Substitutions in an antibody Fv against a Vibrio NIPSNAP domain-containing protein

Target sequence: MEVIMLYRIDPEKDLMFAREFLDKPLGSPSPGLSRVLNRMRYDPTGHQLFILTKVPFKEFVLVEMPPEREKPLVYMEEFQFSSIEEAEVELFKMRWKALTGKDLEAQLSE

Starting Fv: VH: QVQLVQSGAEVKKPGASVKVSCKASGYTFTNYDISWVRQAPGQGIEWMGWISNIFGTTNYAQKVQGRVTMTTDRSTSTAYMDLRSLRSDDTAVYYCARVGPDIDGQYLYKTLDSVWGQGTTVTVSS VL: DVVMTQSPLSLPVTLGQPASISCRSSQSVEMFNGVTMLNWFQQRPGQSPRRLIYKVSNRDSGVPDRFSGSGSGTDFTLKISRVEAEDVGFYYCMQDYQLPLTFGGGTKVEIK

Co-folded model of the target and the binder:
């Protein structure tokens, strides 16, 4: 049986990588930021969260895909954005709080 | 058994309307959108419009804007295209096509996929 | 609107020989993250179109490996490595980067 050790985001030591992400959300991440992002994007239940780029509109919405292929997508309509950068930043902040318990904006304003 | 089955051929006079149906089966209807295209005899493919199944919004090609209405009925998994004020240059084969999600990294894109209806010939002649 | 220009319009080929179809877009169809929304469709005589290639080079399910797509920027190519009799028909490039969706004018492939 293989045991997968999940990286634990350290809200103090990893804050530099949060700054990196907020500066260039669509940039090529450093190894440290990559580790943070990979942890944030992992869900052990098998649910996957995506940013949907609406066609024909340039609007972005969060969508949860269940692991069961036949089940409906869950469109999170309260999480809609007018730019991809905005969507990425808000998703990062939500995951930061969920995984560390810290409010990222409050940390960055200190 | 994923398929789209369209209503039968129609012969219409100029000024009339036509309503083409497109029944979906074998997949979760609300996870996909429907796009309509047409192909005049001996011509290429012309996009007519797109209906977002989950959001209910429509976008129509400029050439048919004001004359076309696209709807879906989730209870029957059926899409409809109603084209009004028909002209002879509306003579074509009309197709419905599925617009599916595609995954690339953390993004979902809506893209025209391989599931198309069999086509509905609409002939407009006096 | 994104104009899609195909060449040639007619492509007579010898059975078993390669075929190459060119498509040019009037502007980039590349998303912010580098994904290029350029697709190829095949329409056999009397049939509905079917997708062969999506995102420039990805073969759709059930598409033989003799079909391949390539390109970058605004220039794209569909290749058939060895044309078979069943490959007769029309081929269209299409972009779904933005509305309106637009198709190339088509290329008729036929055996000479």
């Amino acid at each position: 049986m293989e045991v997968i050790m999940l990286y634990r985001i350290d809200p103090e030591k990893d804050l530099m990588f949060a700054r990196e992400f907020l500066d260039k959300p669509l940039g090529s991440p450093s190894p440290g930021l990559s580790r943070v992002l990979n942890r944030m994007r992992y869900d052990p239940t098998g649910h996957q969260l995506f940013i949907l780029t609406k066609v024909p509109f340039k609007e972005f919405v969060l969508v949860e895909m269940p692991p069961e292929r036949e089940k409906p997508l869950v469109y999170m309509e309260e999480f809609q954005f007018s730019s991809i950068e905005e969507a990425e930043v808000e998703l990062f902040k939500m995951r930061w709080k969920a995984l560390t318990g810290k409010d990222l904006e409050a940390q960055l304003s200190e | 058994q994923v398929q789209l089955v369209q209503s039968g051929a129609e012969v219409k006079k100029p000024g009339a309307s036509v309503k083409v149906s497109c029944k979906a089966s074998g997949y979760t209807f609300t996870n996909y959108d429907i796009s309509w295209v047409r192909q005049a005899p001996g011509q290429g493919i012309e996009w007519m419009g797109w209906i977002s199944n989950i959001f209910g919004t429509t976008n129509y090609a400029q050439k048919v804007q004001g004359r076309v209405t696209m709807t879906t009925d989730r209870s029957t998994s059926t899409a409809y295209m109603d084209l009004r004020s028909l002209r002879s240059d509306d003579t074509a084969v009309y197709y419905c096509a599925r617009v599916g999600p595609d995954i690339d990294g953390q993004y979902l894109y809506k893209t025209l996929d391989s599931v198309w209806g069999q086509g509905t010939t609409v002939t407009v002649s006096s | 609107d994104v104009v899609m220009t195909q060449s040639p319009l007619s492509l007579p080929v010898t059975l078993g020989q390669p075929a190459s179809i060119s498509c040019r877009s009037s502007q980039s169809v590349e998303m912010f993250n580098g994904v290029t929304m350029l697709n190829w469709f095949q329409q056999r005589p009397g049939q509905s179109p079917r997708r062969l290639i999506y995102k420039v080079s990805n073969r759709d399910s059930g598409v033989p490996d003799r079909f391949s797509g390539s390109g970058s920027g605004t220039d794209f190519t569909l290749k058939i490595s060895r044309v078979e009799a069943e490959d007769v028909g029309f081929y269209y490039c299409m972009q779904d980067y933005q509305l309106p969706l637009t198709f190339g004018g088509g290329t008729k492939v036929e055996i000479k």

The site on this Vibrio NIPSNAP domain-containing protein centered on a strand running from Leu49 to Lys54. Heavy chain (HC) CDR3 formed backbone hydrogen bonds with that strand, HC CDR1 and CDR2 met the loop around Leu73 and Tyr75, and light chain (LC) CDR1 reached Thr53, Phe60 and Ile84.

Antibody residues are marked HC or LC, unmarked residues belong to the target, and numbering is sequential along each chain. None of these antibodies was made or assayed; all structures and outcomes were computed. Each step modified the incumbent, the best design so far.

Step 1 introduced HC K110F, and with it present, the hold on the target was predicted to tighten. Both side chains lay against Leu52. An aromatic ring probably suited that hydrophobic neighbor better than a flexible, charged lysine did. This variant became the incumbent.

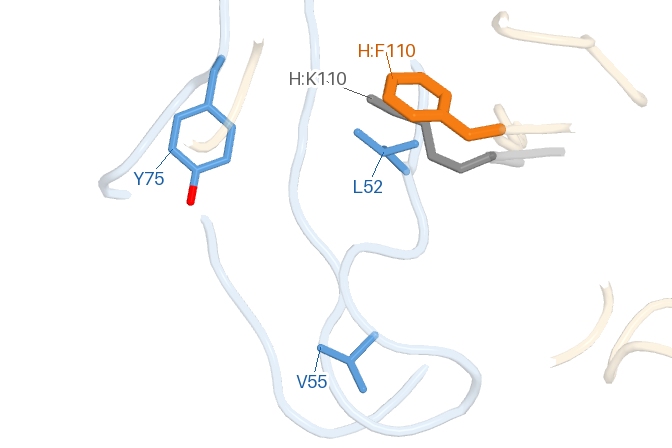
HC K110F, with the old side chain in gray, the new in orange, and target Leu52, Val55 and Tyr75 in blue. Each close-up shows one of several predicted models, with close polar atoms joined by dashes; the description keeps to bonds found in a majority of the models.

In step 2, a variant with HC F55W, L108V and Y109H plus LC E30K was set against the incumbent, and its predicted binding was far inferior. HC Trp55 reached Glu77 but gave up Leu52 and Val61, and LC Lys30 lost a marginal contact with Phe57. HC Val108 kept Phe50 and Leu52, while HC His109 stayed peripheral. Poorer hydrophobic coverage may have contributed, although no single substitution could be blamed.

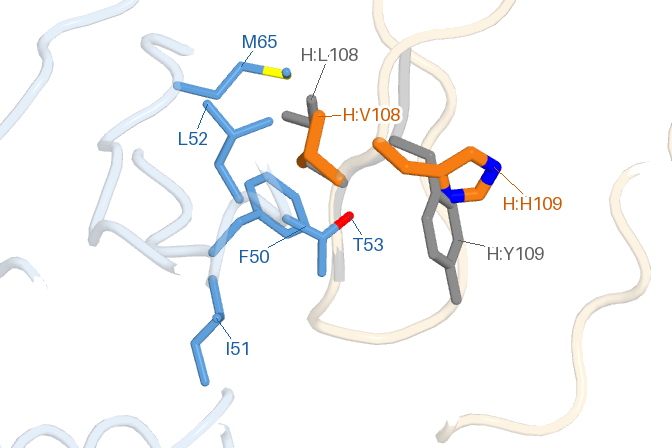
HC L108V and Y109H beside target Phe50, Ile51, Leu52 and Thr53.

For step 3, HC Q106G, the computed verdict was a severely impaired binder. The glutamine had paired its backbone with Ile51 and hydrogen bonded to Glu88 and Arg95; the variant could not be placed reliably on the target. Glycine presumably removed the side-chain bonds and made the paired backbone too flexible.

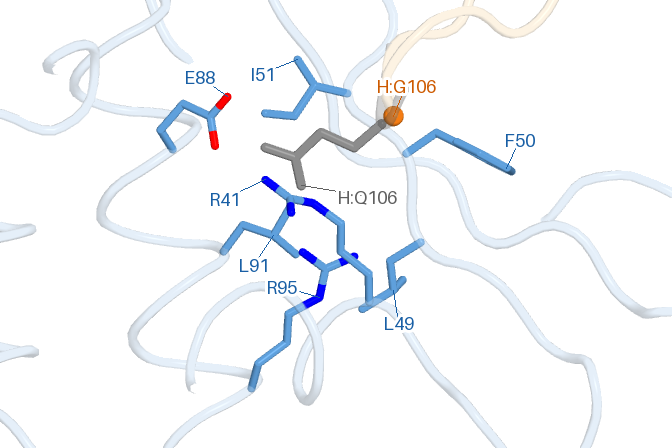
HC Q106G among target Arg41, Ile51, Glu88 and Arg95.

Adding HC T30L and N31F with LC F32Y and Y97M in step 4 was expected to make binding much weaker. HC Asn31 had hydrogen bonded to the backbone of Lys71 and Leu73, and HC Thr30 had grazed Pro72. Both LC aromatics had rested against Phe57, with LC Phe32 also meeting Ile84. No dependable complex emerged to show which change mattered.

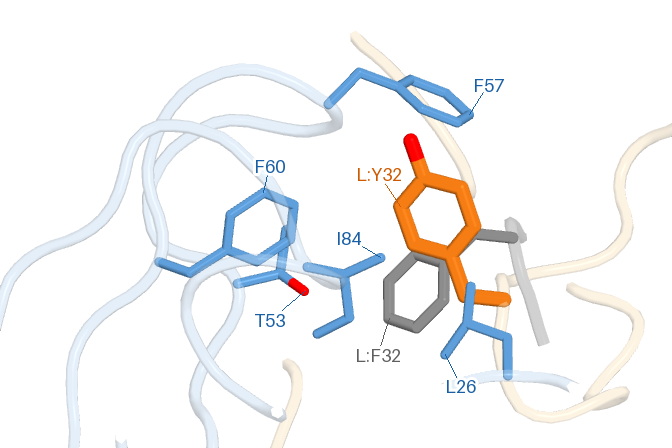
LC F32Y near target Phe57, Phe60 and Ile84.

With HC N31S, I54L and Y109W and LC Y97Q present in step 5, the modelled hold loosened. HC Ser31 lost the asparagine's hydrogen bonds, and LC Gln97 only brushed Phe57, where tyrosine had made firm contact. HC Leu54 retained Tyr75, and the bulkier HC Trp109 gained little. Either loss could have contributed.

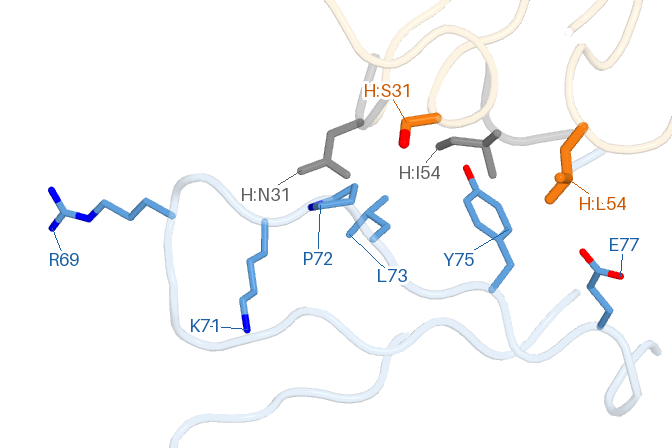
HC N31S and I54L along target Lys71, Pro72, Leu73 and Tyr75.

Step 6 compared HC T28R, I103G, Y107W and L108F, together, with the incumbent, and computed binding was far inferior. HC Thr28 had bonded to the Glu70 backbone. The other residues had covered Phe50, Ile51, Leu52, Met65 and Ile84, with HC Tyr107 also hydrogen bonding to Glu88. The variant's placement was uncertain, perhaps because deleting one side chain and enlarging two spoiled the fit of CDR3.

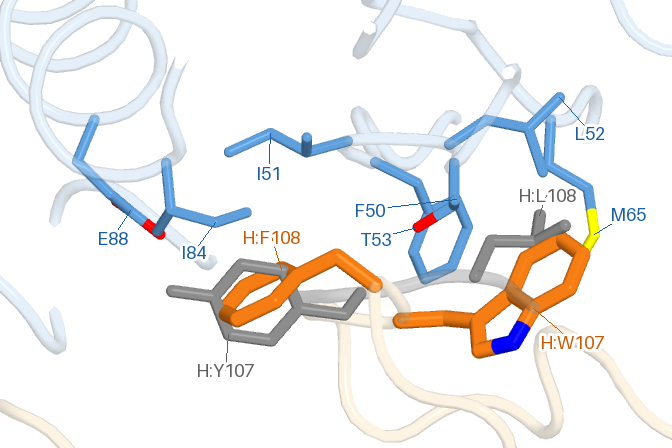
HC L108F and Y107W with target Phe50, Ile51, Leu52, Ile84 and Glu88.

Step 7 tried HC I103T, and the prediction was an impaired binder. Isoleucine had nestled against Phe50 and Met65, whereas the smaller, polar threonine merely skimmed Phe50. HC Gln106 also lost its bonds to Ile51 and Arg95, suggesting that this hydrophobic contact helped seat the loop.

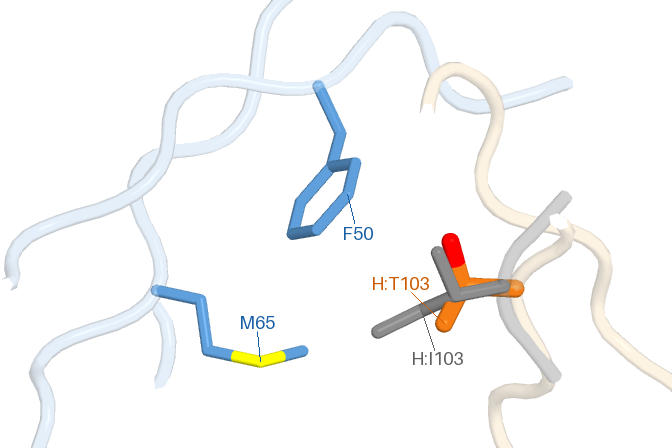
HC I103T beside target Phe50 and Met65.

Adding HC T30S in step 8 was expected to leave binding about the same. Either residue only grazed Pro72. The bonds from HC Thr28 to Glu70 and from HC Gln106 to Arg95 disappeared, so neither seemed essential. The incumbent still carried only HC K110F.

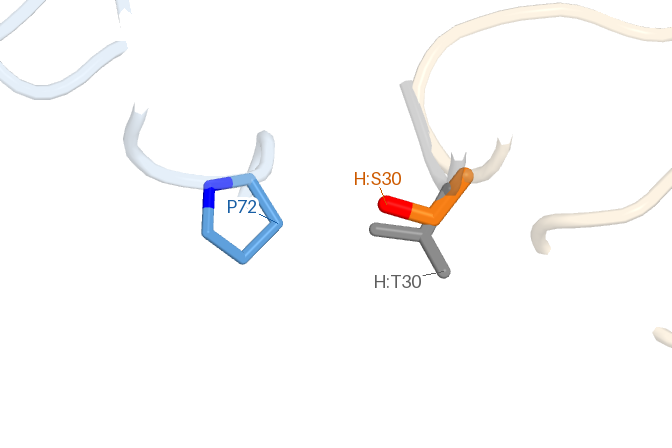
HC T30S next to target Pro72.

Once HC P101I was present in step 9, the predicted hold tightened. Proline had made no consistent contact, but isoleucine settled against Leu73 and Tyr75, and HC Phe55 gained Glu77, although HC CDR1 lost contacts with Glu70 and Leu73. The benefit may have come from added hydrophobic contact or from releasing proline's backbone constraint. The substitution was carried forward.

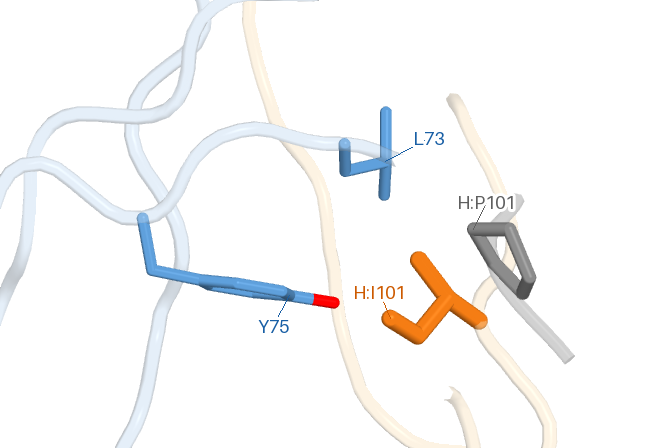
HC P101I beside target Leu73 and Tyr75.

In step 10, HC N31M was set against the new incumbent, and predicted binding was essentially indistinguishable. Methionine engaged Pro72 more fully than asparagine had, but contacts elsewhere with Met65 and Thr53 lapsed, possibly offsetting the gain. It was not retained.

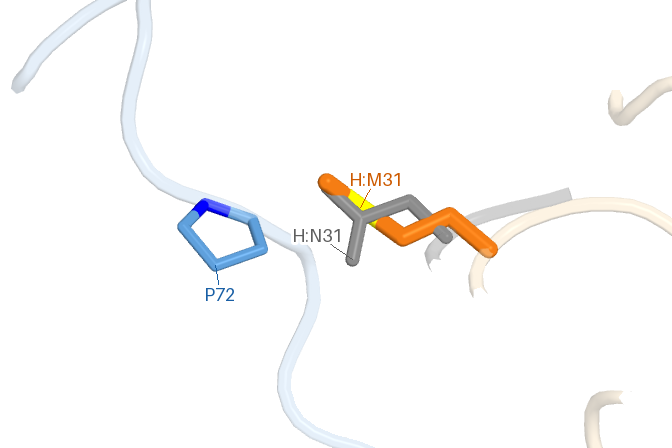
HC N31M next to target Pro72.

Step 11 combined HC I101V and Y109F with LC D96E and Y97L, and the computed verdict was an improved binder. HC Phe109 rested against Thr53, which tyrosine had scarcely reached. HC Val101 made lighter contact with Leu73 and Tyr75, LC Leu97 kept Phe57, and neither acid at LC position 96 steadily touched the target. Losing the hydroxyl may have let the HC Phe109 ring sit closer, though its effect was not isolated. All four substitutions entered the incumbent.

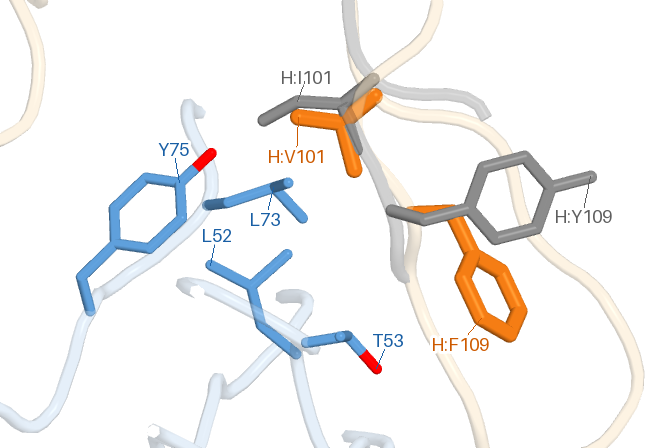
HC I101V and Y109F with target Leu52, Thr53, Leu73 and Tyr75.

Applying the reversion LC L97Y in step 12 was expected to make little difference to binding. Both residues lay against Phe57, which apparently accepted an aliphatic or an aromatic partner. Leucine stayed, but it was unlikely to explain the preceding gain.

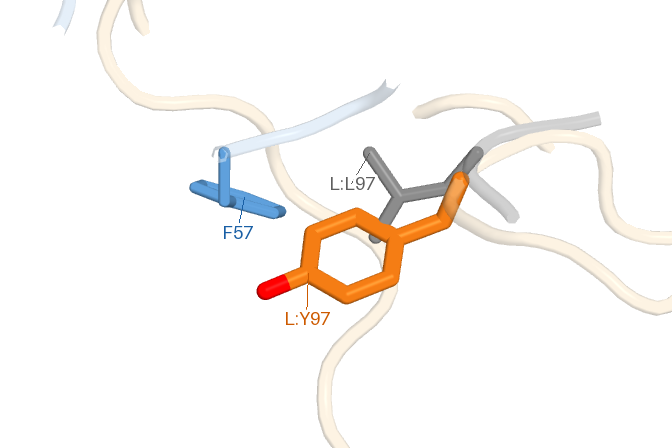
LC L97Y beside target Phe57.

With HC F55I, Y107V and L108H and LC F32H in place in step 13, the hold was predicted to loosen greatly, and no trustworthy binding geometry was found. HC Phe55 had spanned Leu52, Lys54, Tyr75 and Glu77, HC Tyr107 and HC Leu108 had gripped the central strand, and LC Phe32 had covered Phe60 and Ile84. Smaller or more polar replacements probably matched these largely nonpolar surfaces poorly.

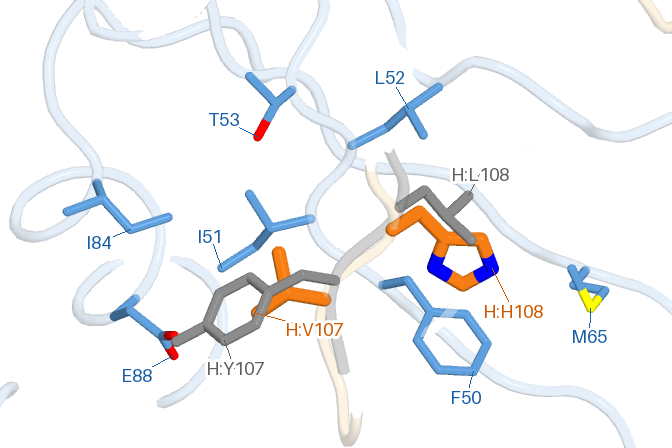
HC L108H and Y107V with target Phe50, Ile51, Leu52, Ile84 and Glu88.

Step 14 set HC I54L, F55Y and F109E plus LC L97G against the incumbent, and modelled binding was far inferior. HC Leu54 kept Tyr75, but HC Tyr55 lost Leu52 and Lys54, HC Glu109 left Thr53, and LC Gly97 hardly reached Phe57. New hydrogen bonds elsewhere, to Leu73 and Arg95, apparently could not make up for the lost packing.

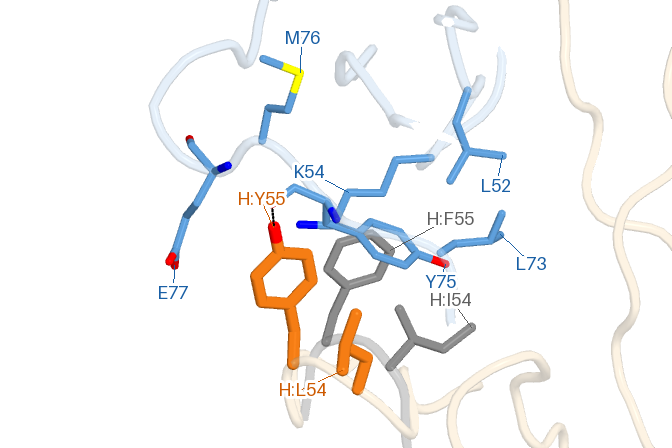
HC F55Y and I54L near target Leu52, Lys54, Tyr75 and Glu77.

For step 15, the reversion HC V101I, the prediction was a roughly equivalent binder. Isoleucine restored closer contact with Leu73 without evident benefit, so valine stayed. Removing proline may therefore have mattered more in step 9 than close packing did. Together with step 12, this pointed to HC Y109F, LC D96E or both as the likely source of the gain in step 11.

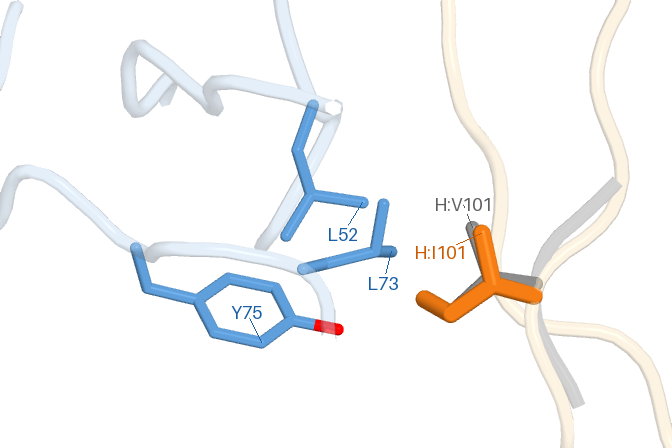
HC V101I among target Leu52, Leu73 and Tyr75.

Adding HC I54V, L108F and F110L with LC F32A in step 16 was expected to make binding much weaker. The replaced HC residues had contacted Tyr75, Phe50, Leu52 and Val63, and LC Phe32 had met Phe60 and Ile84. Crowding at the strand and loss of the LC ring were plausible causes, but the complex was too uncertain to tell.

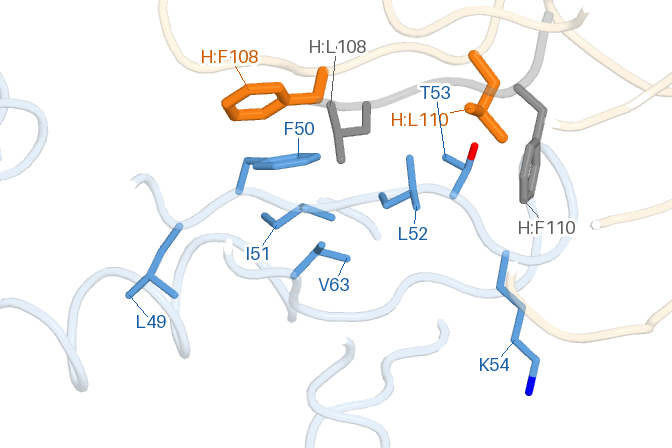
HC L108F and F110L beside target Phe50, Leu52 and Val63.

The best design overall was the incumbent from step 11, carrying HC P101V, Y109F and K110F and LC D96E and Y97L. It was predicted to bind far better than the starting Fv, through a confidently modelled interface.

Final Fv: VH: QVQLVQSGAEVKKPGASVKVSCKASGYTFTNYDISWVRQAPGQGIEWMGWISNIFGTTNYAQKVQGRVTMTTDRSTSTAYMDLRSLRSDDTAVYYCARVGVDIDGQYLFFTLDSVWGQGTTVTVSS VL: DVVMTQSPLSLPVTLGQPASISCRSSQSVEMFNGVTMLNWFQQRPGQSPRRLIYKVSNRDSGVPDRFSGSGSGTDFTLKISRVEAEDVGFYYCMQELQLPLTFGGGTKVEIK

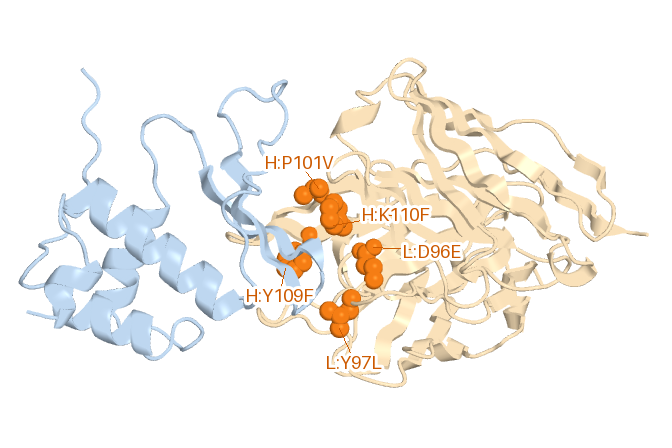
The final complex, with the target in pale blue, the Fv in pale orange, and side chains that differ from the start as orange spheres.

The predictions favored an HC CDR3 paired with the backbone of Ile51 and Thr53 and flanked by hydrophobic side chains. Single substitutions gave the clearest support to HC Gln106 at the strand, HC Ile103 against Phe50 and Met65, HC Phe110 against Leu52, and valine or isoleucine at HC position 101. Combined substitutions suggested, less directly, keeping HC Tyr107 for Ile51, Ile84 and Glu88, HC Leu108 for Phe50 and Leu52, HC Phe109 for Thr53, HC Phe55 for Leu52 and Tyr75, and LC Phe32 for Phe60 and Ile84. Leucine and tyrosine both served at LC position 97, and the single changes at HC positions 30 and 31 were tolerated. The predictions disfavored glycine at HC position 106, threonine at HC position 103, and combinations that resized the central hydrophobic residues or made them polar.